Changing a minibinder against an MD-2-related lipid-recognition protein

The target is the MD-2-related lipid-recognition domain-containing protein from Cellia: MHCIRAPYKVSQLDLCQMEQFPNGTVGLNISLTIPKVLNYIGIVVKTFYKYTTYRPFMIDWSIEYCQTARSRNLSPPSVVIMKIIEQSLPEYSYPCPQGNITYNTFWMFEPKYVLQSMPSGSYRMDIFIKDSADNDLIALQIFGAIRKQGLVG

The starting binder: SYHSKLSEEDLEVLEFAIKIAGFNYGMSKETVRELRRLVKELIERGYDLEEIMDAIQQFIEAVKRQQ

A model of the two together, with the target as the first chain:
């Protein structure tokens, strides 16, 4: 798990370092300065499955955080994304405006965020956070594997 | 009579792909049934997982263009 496509045009990534603690906890230590007020935040999630190489796989979601955070009627992808934000970034899950601060977090991608029906295999997840002009504010790439325990002796 | 190249794990991938396509794009039961029929036919013709997944993606793109 790591930041990609840095450096960014409209934000300053002061820290993006994967850390693993003795208890097995793994996360990304992030310090990101966004020096402008944001009333539009695009969140793009793309999932890839490894055949011979990683290829696009089923999840290619795009939501806009500011409108979604105000909405009462959410699409199913929006419900999933907003729940993960609320659980993983509770101190930053407030309504827009956002930005004009330095964001500091130890961000973990927890097993409970994985769709229960996802098949066994090797995955890559790309996450892009963007402004209204399609500039990257931050971009992440997460590699993982899912192994469903079969009842094979 | 023919032999499938697909493992049990490959079949799980295909089943997930069909379900999530229906979820993501609001496919009718009839459209999902058409997708299942396409996937079944490709399995019977001996295509591998990646080839069938490409066909599913093309099917999805066709559905999106009708919207």

All structures and outcomes here are computed predictions, untested by experiment.

The first step put glycine in place of the binder's Ala55, a helix 3 residue with no steady target contact. Predicted affinity was essentially unchanged, and the starting design remained the running best. The variant could not be placed reliably on the target, leaving glycine's contacts unknown.

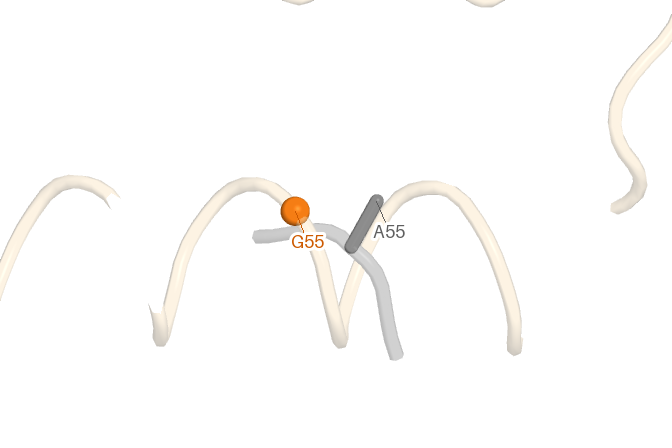
Glycine in place of Ala55, with no target residue near enough to draw; close-ups show old side chains gray, new ones orange and target residues blue. Here and below, any dashes link polar atoms that lie close in one sampled model; only those that persist from model to model count as bonds in the text.

Next came valine in place of Ile20 and tryptophan in place of Phe23 on helix 1, with asparagine in place of Glu50 on helix 3. The old residues touched the target's Met58, Pro76, and Tyr51 and Arg55, respectively. The combination was expected to hurt and was dropped. Its position was uncertain, but asparagine lacks the charge for Glu50's salt bridge to Arg55, a possible cost.

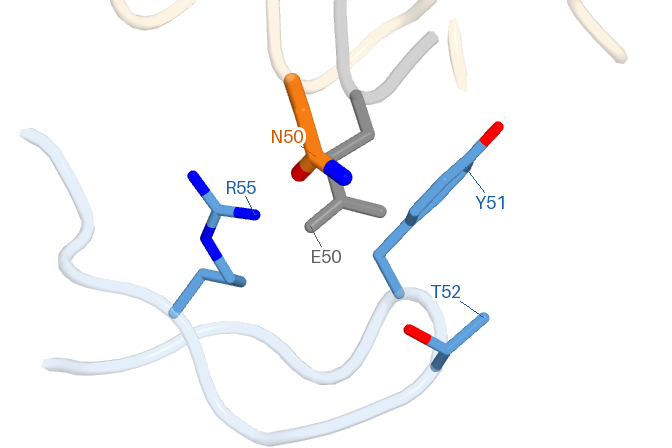
Asparagine in place of Glu50, near target Tyr51, Thr52 and Arg55.

Step three tried valine in place of Ala17, leucine in place of Ile20 and glutamine in place of Phe23. The first two had rested against target Met58, the third against Pro76. Predicted affinity was lower, so the starting design stayed. No dependable complex emerged; reshaping three hydrophobic contacts may have spoiled the fit.

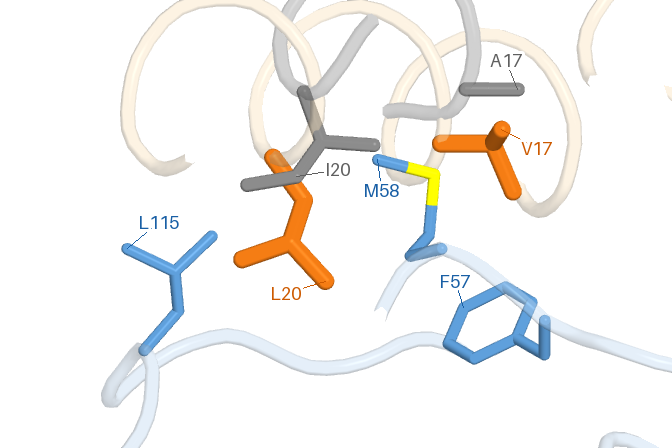
Leucine in place of Ile20 and valine in place of Ala17, with target Phe57, Met58 and Leu115.

Step four combined leucine in place of Phe16, glutamate in place of Asn24 and lysine in place of Glu50. Phe16 lay against the target's Phe57, Ser117, Met118 and Pro119, while Asn24 hydrogen-bonded to its Met58 backbone and Glu50 paired with its Arg55. This was predicted to weaken binding and was discarded. The arrangement was unresolved, though lysine could repel Arg55.

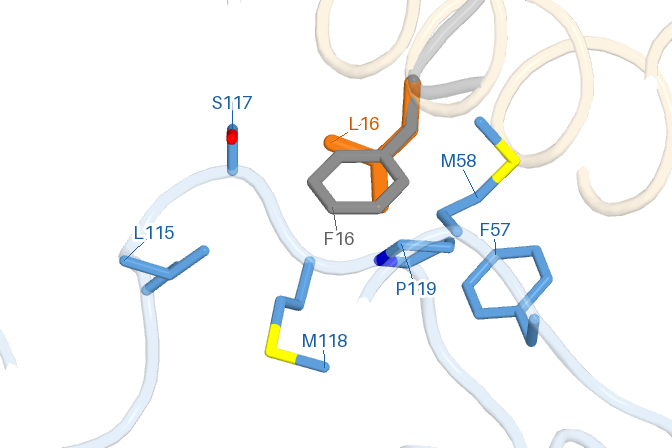
Leucine in place of Phe16, overlaid on the earlier pose, with target Phe57 and Met118 among its neighbours.

Step five used arginine in place of Glu9, histidine in place of Phe16 and phenylalanine in place of Ala21. Glu9 and Ala21 only grazed target Ser120 and Met58, whereas Phe16 was well packed. The set was expected to hurt and went no further. Without a trustworthy model the cause is unclear, although histidine may be too polar for Phe16's greasy surroundings.

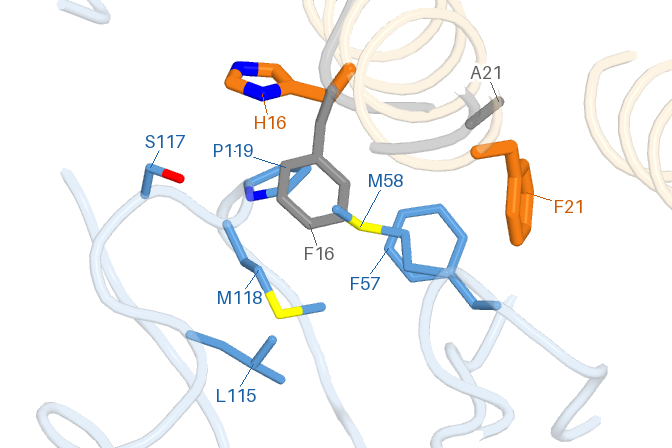
Histidine in place of Phe16 and phenylalanine in place of Ala21, near target Phe57, Met58 and Pro119.

Histidine in place of Phe16 recurred in step six, alongside lysine in place of Glu50 and glutamate in place of Asp54. Both original acids formed salt bridges with target Arg55. Predicted affinity was again lower, and the running best stood. Placement was doubtful, but the charge reversal and the more polar ring are both plausible causes.

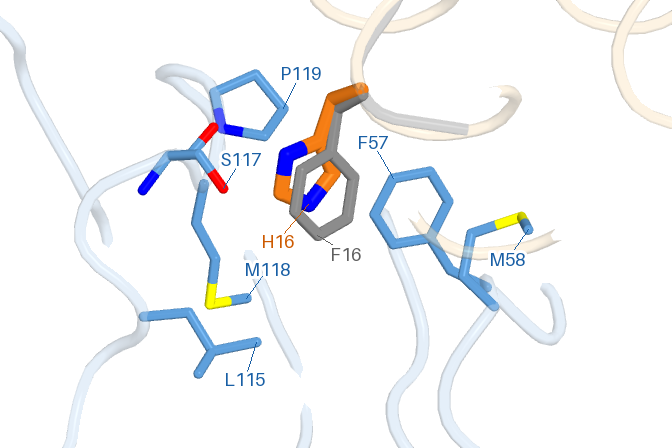
Histidine in place of Phe16, overlaid on the earlier pose, with target Phe57, Met118 and Pro119.

Step seven made one change, tyrosine in place of Asn24, the helix 1 residue hydrogen-bonded to the target's Met58 backbone. It was predicted to boost binding greatly and became the running best. Tyrosine nestled against target Trp61, Pro76, Pro77, Val80 and Leu115, and the binder's Ile60 now reached Met58. Covering this hydrophobic patch probably outweighed the lost hydrogen bond.

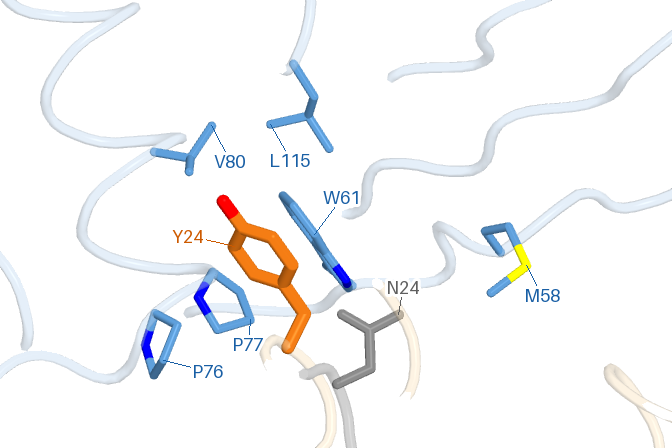
Tyrosine in place of Asn24, among target Trp61, Pro76, Pro77, Val80 and Leu115.

Step eight brought histidine in place of Phe16, glutamine in place of Phe23 and serine in place of Met53. Phe16 now also touched target Leu115, Phe23 met Pro76, and Met53, on helix 3, covered Tyr51, Phe57 and Met58. Predicted affinity was far lower, so the Tyr24 design stayed. No reliable pose remained, perhaps because three hydrophobic contacts became polar together.

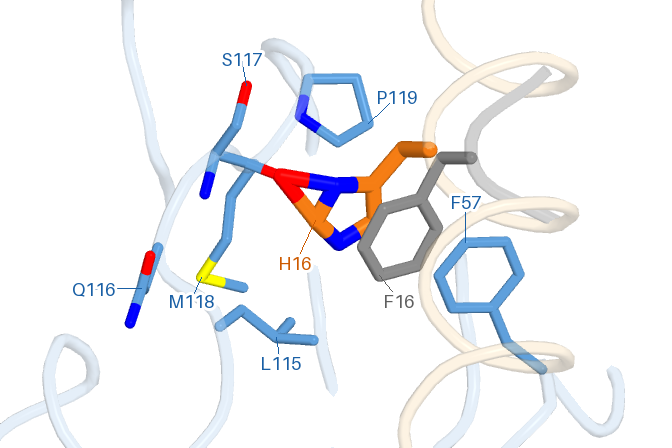
Histidine in place of Phe16, beside target Phe57, Leu115 and Met118.

Step nine tested glutamate in place of Phe16, lysine in place of Asp54 and valine in place of Ile60. These sites faced the target's hydrophobic patch around Phe57, its Arg55 and its Met58, respectively. The trio was predicted to diminish binding sharply and was rejected. Its contacts were undetermined, but burying an acid and setting lysine beside arginine could both be costly.

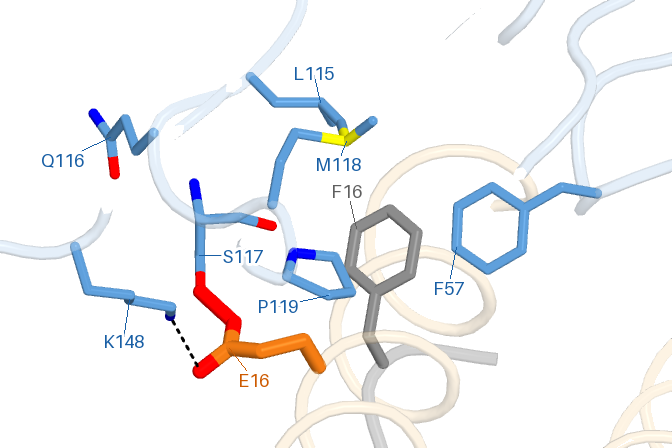
Glutamate in place of Phe16, with target Phe57, Met118, Pro119 and Lys148.

Step ten put phenylalanine in place of Leu49, which sat on helix 3 against target Tyr51. This alone was expected to hurt badly and was not kept. The binder had no convincing position afterwards; the rigid, larger ring may not fit where leucine did.

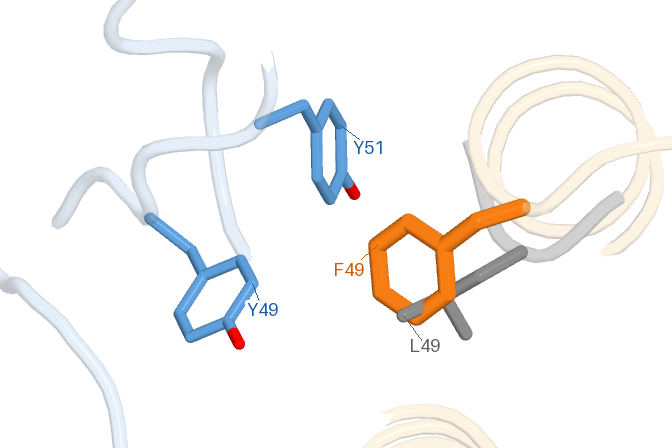
Phenylalanine in place of Leu49, next to target Tyr49 and Tyr51.

Step eleven introduced leucine in place of Phe16, alanine in place of Met53 and alanine in place of Asp54, altering two residues packed against target Phe57 and one paired with Arg55. Predicted affinity was lower, and the running best held. Leucine kept most of Phe16's partners, but Ala53 only brushed target Tyr51 and the Asp54 salt bridge vanished. Binder Ala17 gained target Phe57 while Tyr24 lost Pro76. The smaller side chains probably left the interface underfilled.

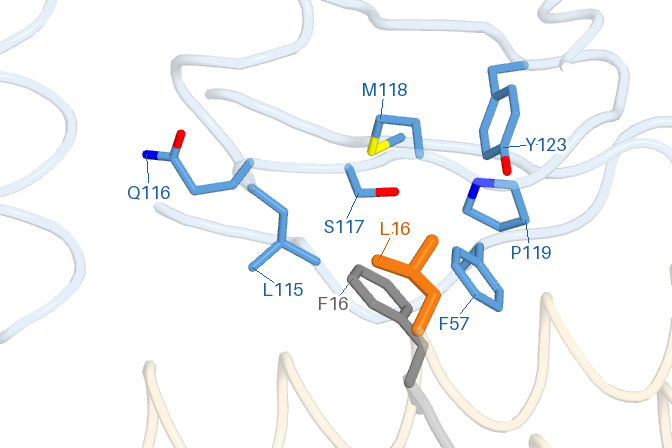
Leucine in place of Phe16, near target Phe57, Leu115, Met118 and Pro119.

Step twelve had serine in place of Ala17, asparagine in place of Tyr24 and alanine in place of Gln58. Ala17 touched target Met58, Tyr24 covered the patch around Trp61, and binder Gln58 had no lasting contact. This was predicted to weaken binding, so it was set aside. Ser17 still met target Met58, as did binder Gln57, and Ala58 stayed clear. Asn24 regained its backbone hydrogen bond but packed only against Trp61, and that reduced coverage may explain the loss.

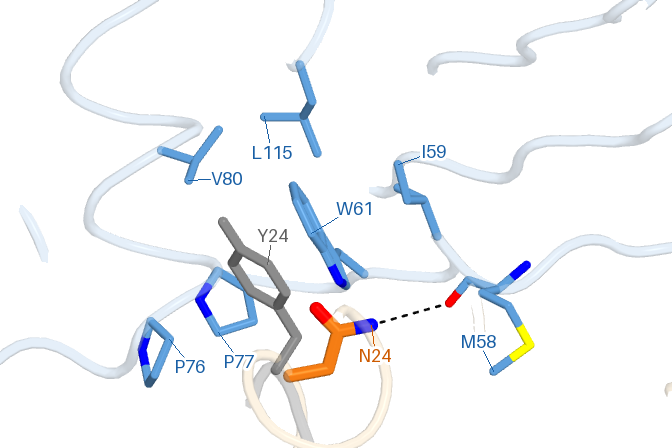
Asparagine in place of Tyr24, with target Met58, Trp61, Pro76 and Pro77.

Step thirteen placed aspartate in place of Glu50, which leaned on target Tyr51 and formed a salt bridge with Arg55. Predicted affinity was much lower, and glutamate stayed. The complex could not be modelled with confidence. Since aspartate keeps the charge but is one carbon shorter, reach probably matters here.

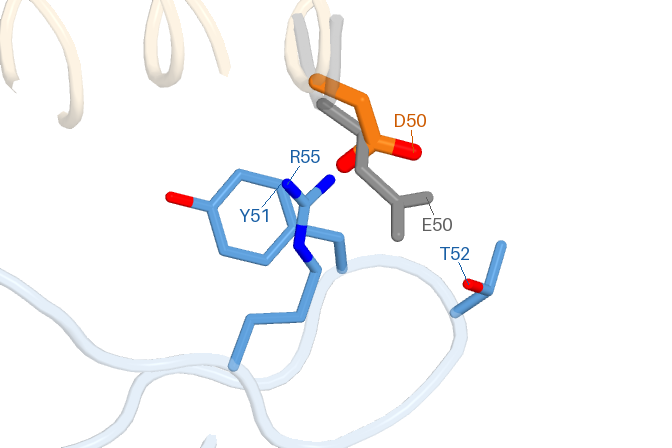
Aspartate in place of Glu50, beside target Tyr51, Thr52 and Arg55.

Step fourteen joined serine in place of Ile20, leucine in place of Phe23 and serine in place of Asp54, whose partners were target Met58, Pro76 and Arg55. These were expected to hurt greatly and were abandoned. Ser20 and Leu23 hardly reached their partners, and Ser54 made no stable contact. Binder Tyr24 lost target Pro76 and Val80. New bonds from binder Glu12 to target Lys148 and from Tyr24 to the target's Val114 backbone apparently could not compensate.

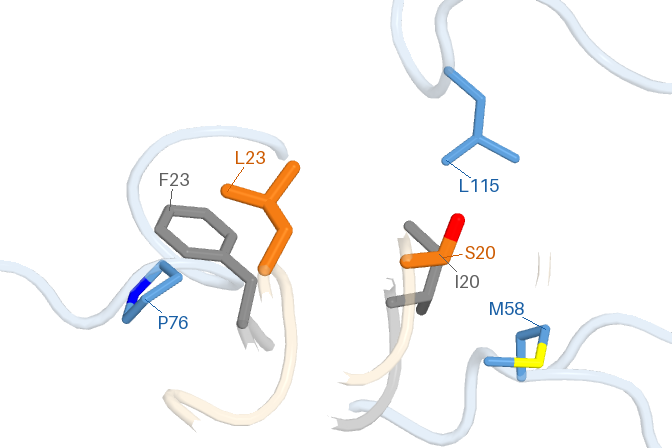
Serine in place of Ile20 and leucine in place of Phe23, with target Met58, Pro76 and Leu115.

Step fifteen took serine in place of Ala17, threonine in place of Ile52 and phenylalanine in place of Gln57. Ala17 touched target Met58 and Ile52 had no steady partner, while Gln57, on helix 3, lay against target Phe57 and hydrogen-bonded to the Met58 backbone. The set was predicted to strengthen binding and became the running best. Ser17 kept its contact, Thr52 made none, and the new ring packed against target Pro56, Phe57 and Met58. That added hydrophobic contact is a plausible reason, though it was never tested alone.

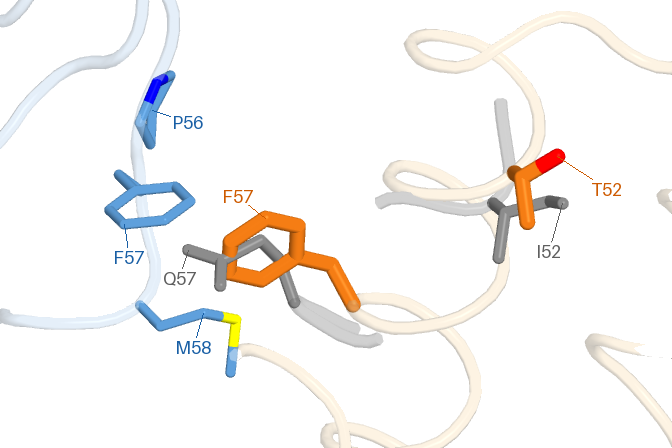
Phenylalanine in place of Gln57 and threonine in place of Ile52, with target Pro56, Phe57 and Met58.

Step sixteen set tyrosine in place of Phe16, methionine in place of Ile20 and asparagine in place of Tyr24. Phe16 then touched target Phe57, Ile59 and Ser117 through Pro119, and Ile20 touched Met58. Tyr24 lay against target Trp61 and Pro77 and hydrogen-bonded to the Asp60 backbone. Predicted affinity was higher, and all three changes were kept. Tyr16 contacted target Phe57, Met58, Met118 and Pro119, Met20 spanned Met58 and Leu115, and Asn24 hydrogen-bonded to Trp61 and the Met58 backbone. Binder Met53 and Ile60 lost contact with Met58. Unlike in step twelve, asparagine had new neighbours, which may have supplied packing once provided by tyrosine.

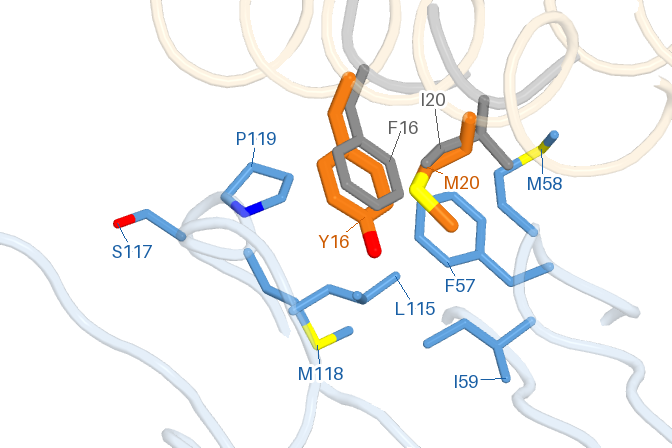
Tyrosine in place of Phe16 and methionine in place of Ile20, near target Phe57, Met58, Leu115 and Met118.

This design was the best overall, with a confidently modelled interface and predicted affinity far higher than at the start: SYHSKLSEEDLEVLEYSIKMAGFNYGMSKETVRELRRLVKELIERGYDLEETMDAIFQFIEAVKRQQ

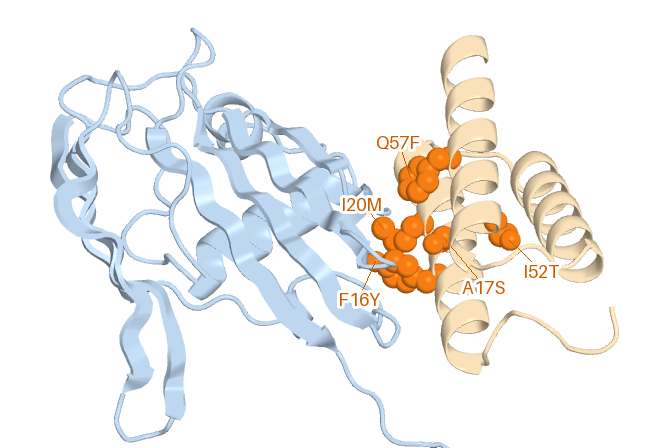
The final complex, with the target pale blue, the binder pale orange and side chains differing from the start as orange spheres.

The predictions favor a binder that covers the target's hydrophobic surface around Phe57, Met58, Leu115 and Pro119. On helix 1, that meant Val13, an aromatic ring at 16, a small residue at 17, a sizeable nonpolar side chain at 20, and Phe23 against target Pro76. Position 24 depended on context: tyrosine was preferred in the starting design, while asparagine suited the design with Tyr16, Met20 and Phe57. On helix 3, the predictions favor Leu49 and Met53 against target Tyr51, phenylalanine at 57, and Glu50 and Asp54 paired with target Arg55. The clearest things to avoid are phenylalanine at 49 and aspartate at 50, each tested alone. Combined changes also argue against lysine facing Arg55, histidine or glutamate at 16, and small or polar residues at 20, 23 and 53.